# Editing a minibinder against DNA polymerase III subunit chi

A phenylalanine on a proline-containing loop marks this site on the chi subunit of gammaproteobacterial DNA polymerase III, with two tryptophans and several acidic residues around it. All structures and changes in binding described here were computed, not measured.

Target sequence: MTRIDFYILNSPSPEARLQYACRLAHKAWQQNRHVYLHCADEAEASQLDALLWSFRPDSFLPHALHSDQPNEAVVCGWGHDPSPHHDLLINLSNDTPDFFSRFNRLAEILVEHDPILVPARERFRFYRKRGYPLNTHQIRIAG

Starting binder, 64 residues: NIEELKEEIEIREKGVIKFYKYFLEKVKEGSNKKVLIRYKTKLIESIFIIKILKKIYKFLKKNQ

Backbone model:
């Protein structure tokens, strides 16, 4: 059954959310896990694709857009079928992805920004109602 | 700080070596050309940054 983690950042910044998504993807890749980042749209996927090179100076995190190479270790998509990924899903959209239960783990990342936070609370209730294992993590970030 | 700079250079060199090996594997697998160009570009940029950092380190070492 998919294990679901909510990472609650003490920041109002949507940009901090994307930075944290990169840190999670990097950590998972270091543990030999494949990562699918589900973005709200192509613009967010492109932004994240660029950020994965620059979110830290010593990162060599291999990644691609789904449209370019869907089978890379770390992939950014925005409405694609996530195959062949099944290890970690990072949901950056406002929806519950239909494919989330195909993954071993699902990460949700929240900031103090209502357009992200409000839909995310609805997803939290949905997962809890369905009986998925849920954990919450309070994350302090520097500015 | 000169010690922090030395450590950063070493981390970046190790990263370049590991990523170059990864890149060669992806070339052999026949990965998408756009992706391979991006990986090659990352390698070239990283090598250039290391060269700059080594010049700065050499300068700071002389003034220690």
């Amino acid at each position: 059954m998919t294990r679901i983690d909510f990472y609650i950042l003490n920041s109002p910044s949507p940009e901090a959310r994307l930075q944290y998504a990169c840190r999670l993807a990097h950590k998972a890749w270091q543990q030999n896990r494949h990562v699918y980042l589900h973005c709200a749209d192509e613009a967010e996927a492109s932004q994240l694709d660029a950020l994965l090179w620059s979110f830290r100076p010593d990162s060599f995190l291999p990644h691609a857009l789904h449209s370019d190479q869907p089978n890379e270790a770390v992939v950014c998509g925005w409405g694609h079928d996530p195959s062949p990924h099944h290890d970690l899903l990072i949901n950056l959209s406002n929806d519950t992805p239909d494919f989330f239960s195909r993954f071993n783990r699902l990460a949700e990342i929240l900031v103090e920004h209502d357009p992200i936070l409000v839909p995310a609370r609805e997803r939290f209730r949905f997962y809890r109602k369905r009986g998925y294992p849920l954990n919450t993590h309070q994350i302090r970030i520097a500015g | 700080n000169i010690e922090e700079l030395k450590e950063e250079i070493e981390i970046r060199e190790k990263g370049v070596i590991k990523f170059y090996k990864y890149f060669l594997e992806k070339v052999k697998e026949g990965s998408n050309k756009k992706v391979l160009i991006r990986y090659k570009t990352k390698l070239i940029e990283s090598i250039f940054i290391i060269k700059i950092l080594k010049k700065i380190y050499k300068f700071l070492k002389k003034n220690q």

Binder F19 on helix 1 and Y39 and K42 on helix 2 lay against the target's W53, F60 and P62 patch. Binder K26, K34 and R38 formed salt bridges with target E72, D68 and D49, respectively. Each mutant was made from, and compared with, the best design so far, called the template.

## I11R/G15I/N32R

Our calculations indicated that I11R/G15I/N32R disfavored complex formation. On helix 1, I15 packed against target D58 and F60, while R11 paired with D58 but approached the like charge of target R56. The binder's loop R32 added a hydrogen bond to the target's S67 backbone, but binder K42 lost its bond to S59. Charge repulsion may have contributed, though no edit was isolated.

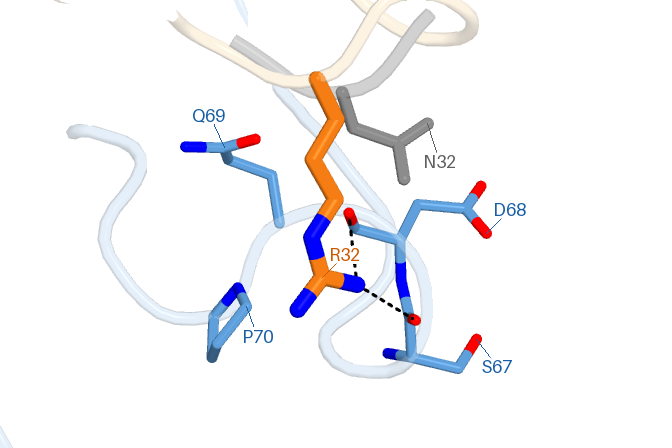
N32R with target S67, D68, Q69 and P70, showing the old side chain in gray, the new in orange and target residues in blue. In every panel, a dashed line is a polar contact in that particular model; the description keeps to bonds found in a majority of the models.

## F19G/R38S

F19G/R38S was predicted to weaken binding. Glycine gave up the ring that had spanned target W53, F60 and P62. Serine touched W53 but could not replace arginine's salt bridge to target D49. Either loss could explain the decline.

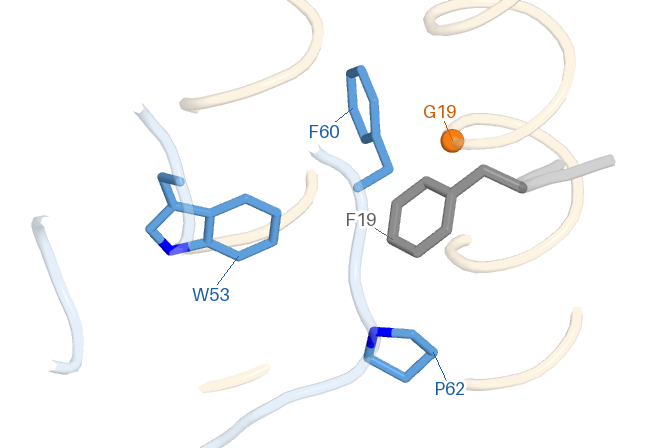
F19G with target W53, F60 and P62.

## E8L/Y22L

E8L/Y22L was predicted to fall far below the template, and no reliable complex emerged. On helix 1, E8 had only grazed target P57, whereas Y22 had packed on P62 and hydrogen-bonded to E72. Leucine cannot make that bond, making Y22L the likelier, though unproven, cause.

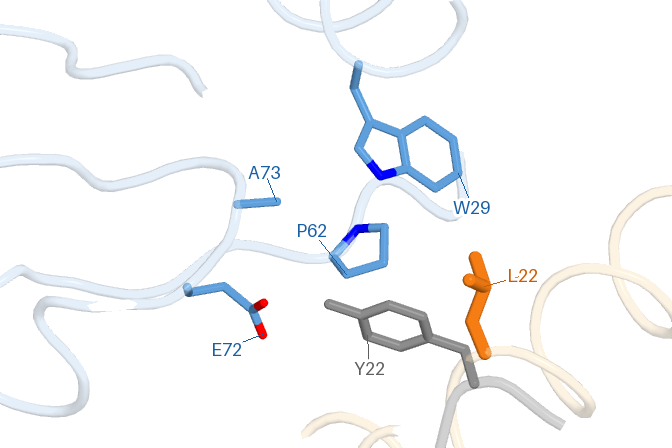
Y22L with target W29, P62, E72 and A73.

## Y39I

Y39I was modelled as a much worse binder, with no dependable placement. The tyrosine had packed against target W53 and P62 while hydrogen-bonding to E72 and the H63 backbone. Isoleucine, shorter and without a hydroxyl, presumably could not serve both roles.

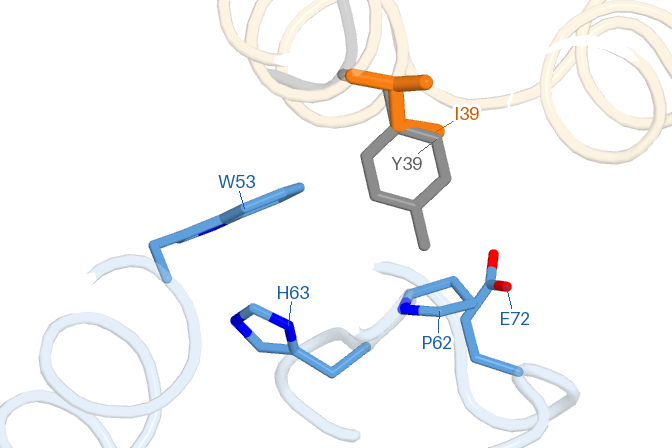
Y39I with target W53, P62, H63 and E72.

## Y22W/S31R/N32H

Y22W/S31R/N32H severely compromised predicted affinity and left the binding geometry uncertain. Tryptophan enlarged the ring beside target P62 and E72. In the binder's loop, S31 had brushed target Q69, and N32 had bonded to D68 and Q69. Crowding at either place was possible.

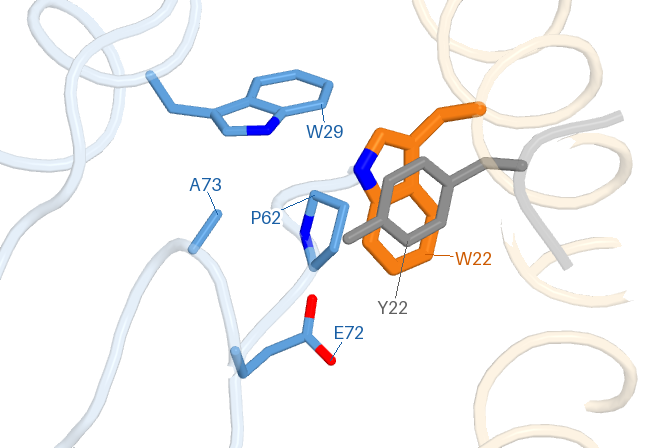
Y22W with target W29, P62, E72 and A73.

## F19H

With F19H, the binder was expected to bind less well. Histidine kept target W53 and F60 but lost P62, and the binder's loop N32 let go of D68 and Q69. A smaller, more polar ring apparently suited this hydrophobic patch less well.

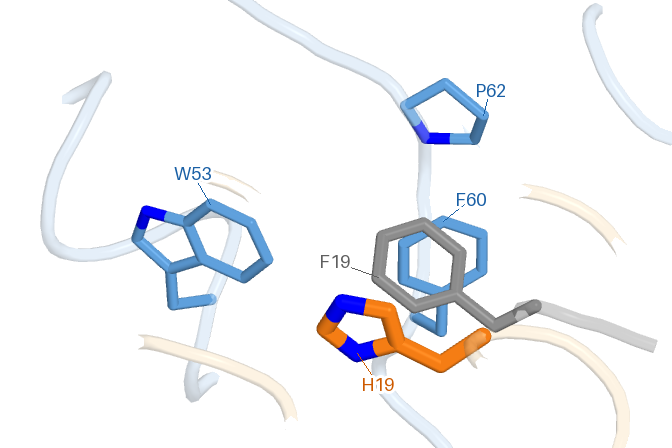
F19H with target W53, F60 and P62.

## G15F

Calculations indicated that G15F favored complex formation. Glycine had scarcely reached target F60, whereas phenylalanine packed against both S59 and F60. Binder Y22 also gained contact with target W29, although V16 lost F60. Covering more of the target loop probably outweighed the losses, and this mutant became the template.

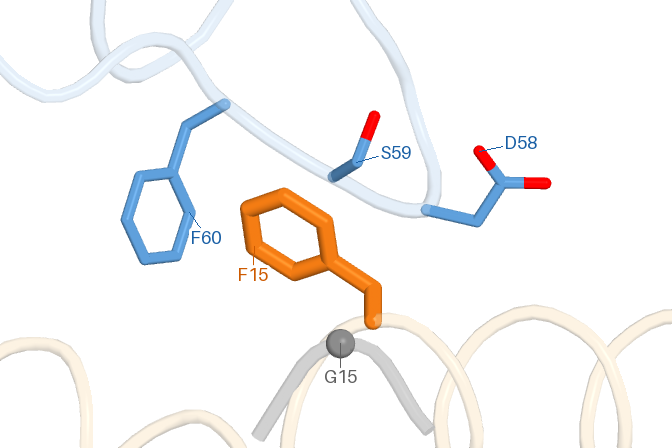
G15F with target D58, S59 and F60.

## R12M/V16F/Y22H

R12M/V16F/Y22H was predicted to improve binding. M12 stayed against target D58 but lost arginine's bond to the P57 backbone. F16 reached target F60, which valine no longer held, and H22 kept tyrosine's contacts with W29, P62 and E72 while adding packing on E72. Binder F15 gained target H26 and Q30. Broader packing along helix 1 may explain the gain, and all three edits were carried forward.

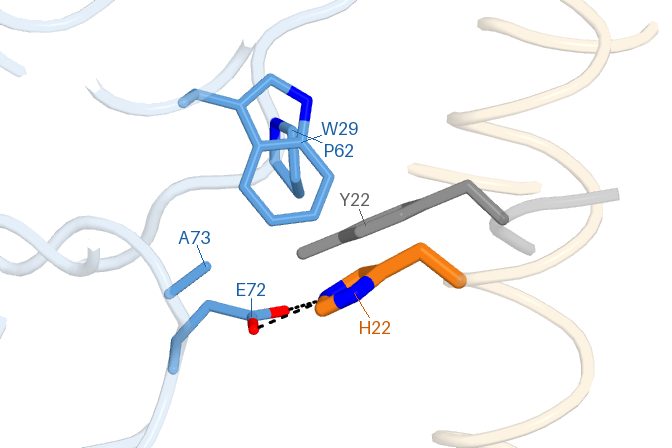
Y22H with target W29, P62, E72 and A73.

## M12Q/S31G/V35R

M12Q/S31G/V35R greatly underperformed the template in the prediction. Q12 added a hydrogen bond to target D58, and R35 on helix 2, replacing a barely engaged valine, formed salt bridges with D49 and D68. However, G31 lost serine's bond to target Q69, and binder K18, F19 and N32 each lost a contact. The new pairings may have displaced existing ones, but the contacts did not explain so large a drop.

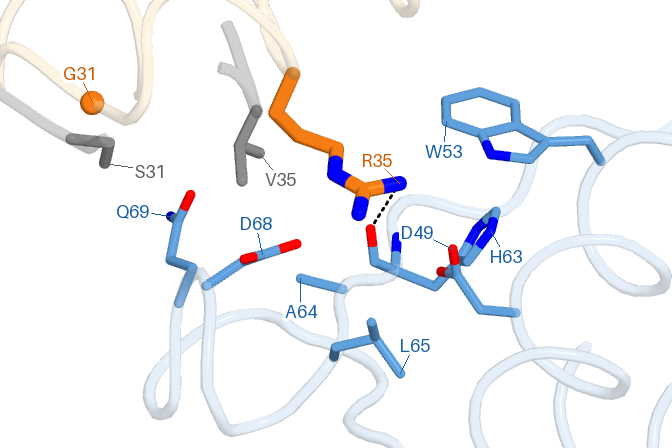
V35R and S31G with target D49, W53, H63, A64, L65, D68 and Q69.

## K26E

K26E was modelled as about as good a binder as the template, which was retained. This helix 1 edit replaced a salt bridge to target E72 with a like-charge approach and a hydrogen bond to Q69. The bridge was perhaps dispensable, or the new bond compensated.

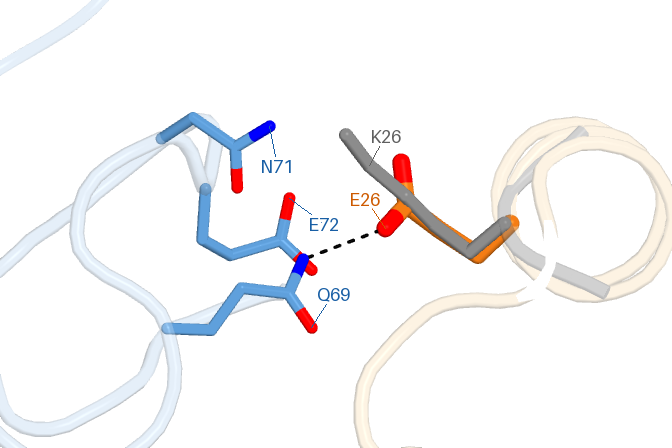
K26E with target Q69, N71 and E72.

## F19Q/Y39R

F19Q/Y39R sharply reduced predicted affinity. The binder took up a different position, with neither new residue in stable contact. Both rings covering target W53 and P62 had become flexible polar chains, probably removing the hydrophobic anchor.

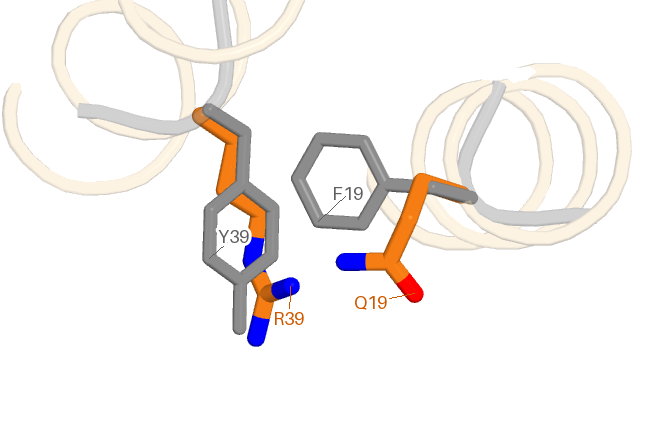
Y39R and F19Q, with the template laid onto the new pose and no target residue close enough to draw.

## F19W/K34E/R38Y

With F19W/K34E/R38Y, binding was expected to be far weaker, and no credible arrangement was found. The edits enlarged the ring facing target W53, F60 and P62, reversed the charge facing D68, and removed the charge facing D49. Crowding and lost electrostatic attraction could not be told apart.

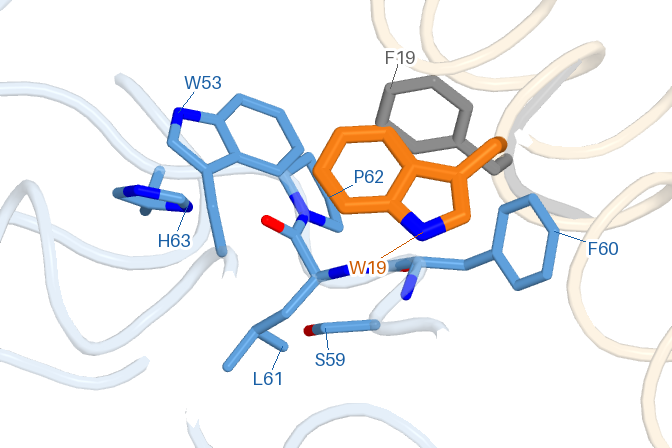
F19W laid onto the template's pose, with target W53, S59, F60, L61, P62 and H63.

## N32P

By our calculations, N32P disfavored complex formation. This binder loop position had hydrogen-bonded to the target's D68 backbone and, through its own backbone, to Q69. Proline lacks both a polar side chain and a backbone NH, which plausibly explains why it only skimmed them.

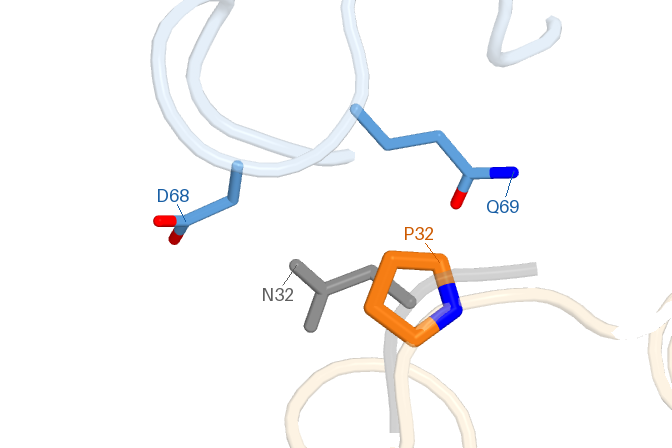
N32P with target D68 and Q69.

## R38L

R38L was computed to make binding much worse. Arginine had paired with target D49, packed on W53 and hydrogen-bonded to H63. Leucine held none of these contacts, and binder K34 lost its salt bridge to D68. Hydrophobicity alone was apparently a poor substitute for a long, charged side chain.

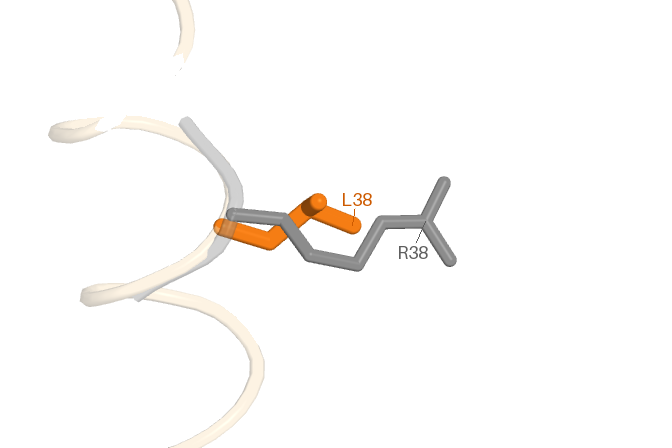
R38L, with the template laid onto the new pose and no target residue close enough to draw.

## F16K/K18E

F16K/K18E was predicted to trail the template by a wide margin. K16 still touched target F60, though without an aromatic ring. On the same helix, K18 had packed on target W29 and bonded to target N32 and the backbones of W29 and Q30, and glutamate kept none of this. A carboxylate cannot donate hydrogen bonds to backbone carbonyls, so K18E may have contributed heavily.

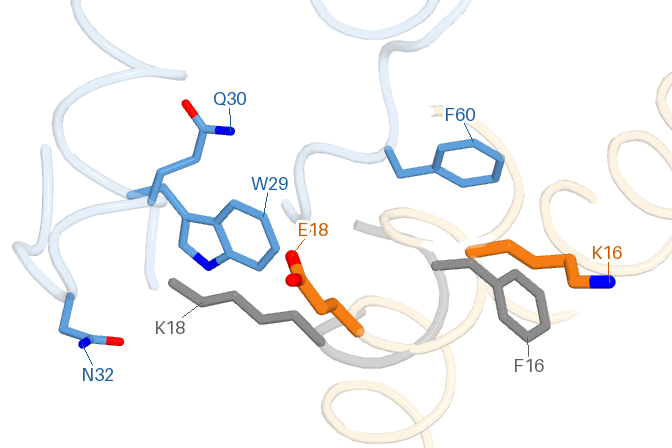
K18E and F16K with target W29, Q30, N32 and F60.

## K34P/Y39W/K42R

K34P/Y39W/K42R was modelled as a far poorer binder and could not be placed reliably. Proline removed the charge facing target D68 and may have distorted helix 2. Tryptophan replaced the tyrosine bonded to target H63 and E72, while arginine preserved the charge beside W53 and F60. No single edit could be blamed.

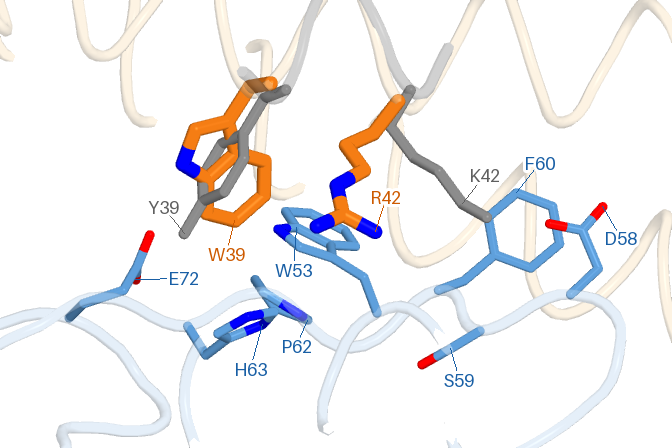
Y39W and K42R laid onto the template's pose, with target W53, D58, S59, F60, P62, H63 and E72.

## K42S

K42S caused a large loss of predicted affinity, leaving no trustworthy complex. Lysine had lain along target W53 and F60 and bonded to the S59 backbone. Serine was probably too short for either task.

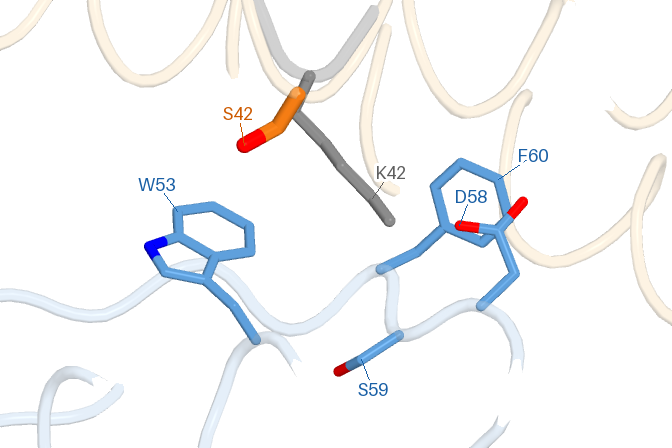
K42S laid onto the template's pose, with target W53, D58, S59 and F60.

## K42R/S46G

With K42R/S46G, the binder was expected to bind better. Arginine kept lysine's contacts and added a hydrogen bond to the target's P57 backbone, consistent with its branched set of donors. One turn along helix 2, glycine gave up most of serine's contact with target F60, perhaps making room. Binder F15 shifted from F60 to D58. The two edits were not separated, and both were kept.

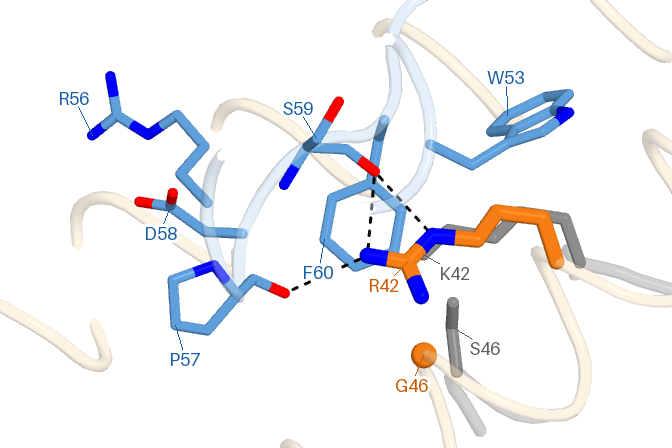
K42R and S46G with target W53, R56, P57, D58, S59 and F60.

## R12M/G15F/V16F/Y22H/K42R/S46G

The best design combined these six edits. It was predicted to bind far better than the starting binder, with a confidently modelled interface.

Final sequence: NIEELKEEIEIMEKFFIKFYKHFLEKVKEGSNKKVLIRYKTRLIEGIFIIKILKKIYKFLKKNQ

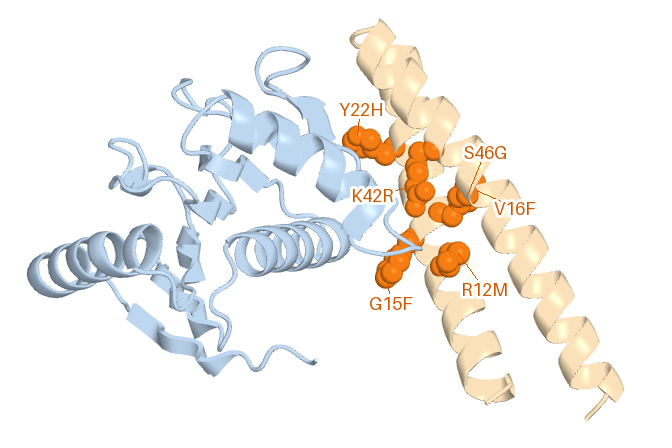
The final complex, with the target pale blue, the binder pale orange and side chains that differ from the start as orange spheres.

## What the target asks of a binder

The predictions favored aromatic cover over the target's W53, F60 and P62 patch, supplied by binder F19 and Y39, with tyrosine also bonding to H63 and E72. Binder F15 extended the packing, and M12, F16 and H22 helped as a group, with H22 preserving a ring and a hydrogen bond beside target E72.

Around this core, the models favored long, positively charged side chains: binder R38 toward target D49 and H63, lysine or arginine at 42 toward the P57 to S59 backbone, and probably K18 toward W29 and Q30. Binder N32 held the target's D68 and Q69 edge. The neighboring K34 salt bridge was never tested alone, and the charge at 26 mattered little.

The predictions argued against giving up the phenylalanine at binder position 19 or the tyrosine at 39, shortening the basic side chains at 38 or 42, and placing proline at 32. Tryptophan at 19, 22 or 39 appeared only in poorly performing combinations, and extra salt bridges did not guarantee a predicted gain.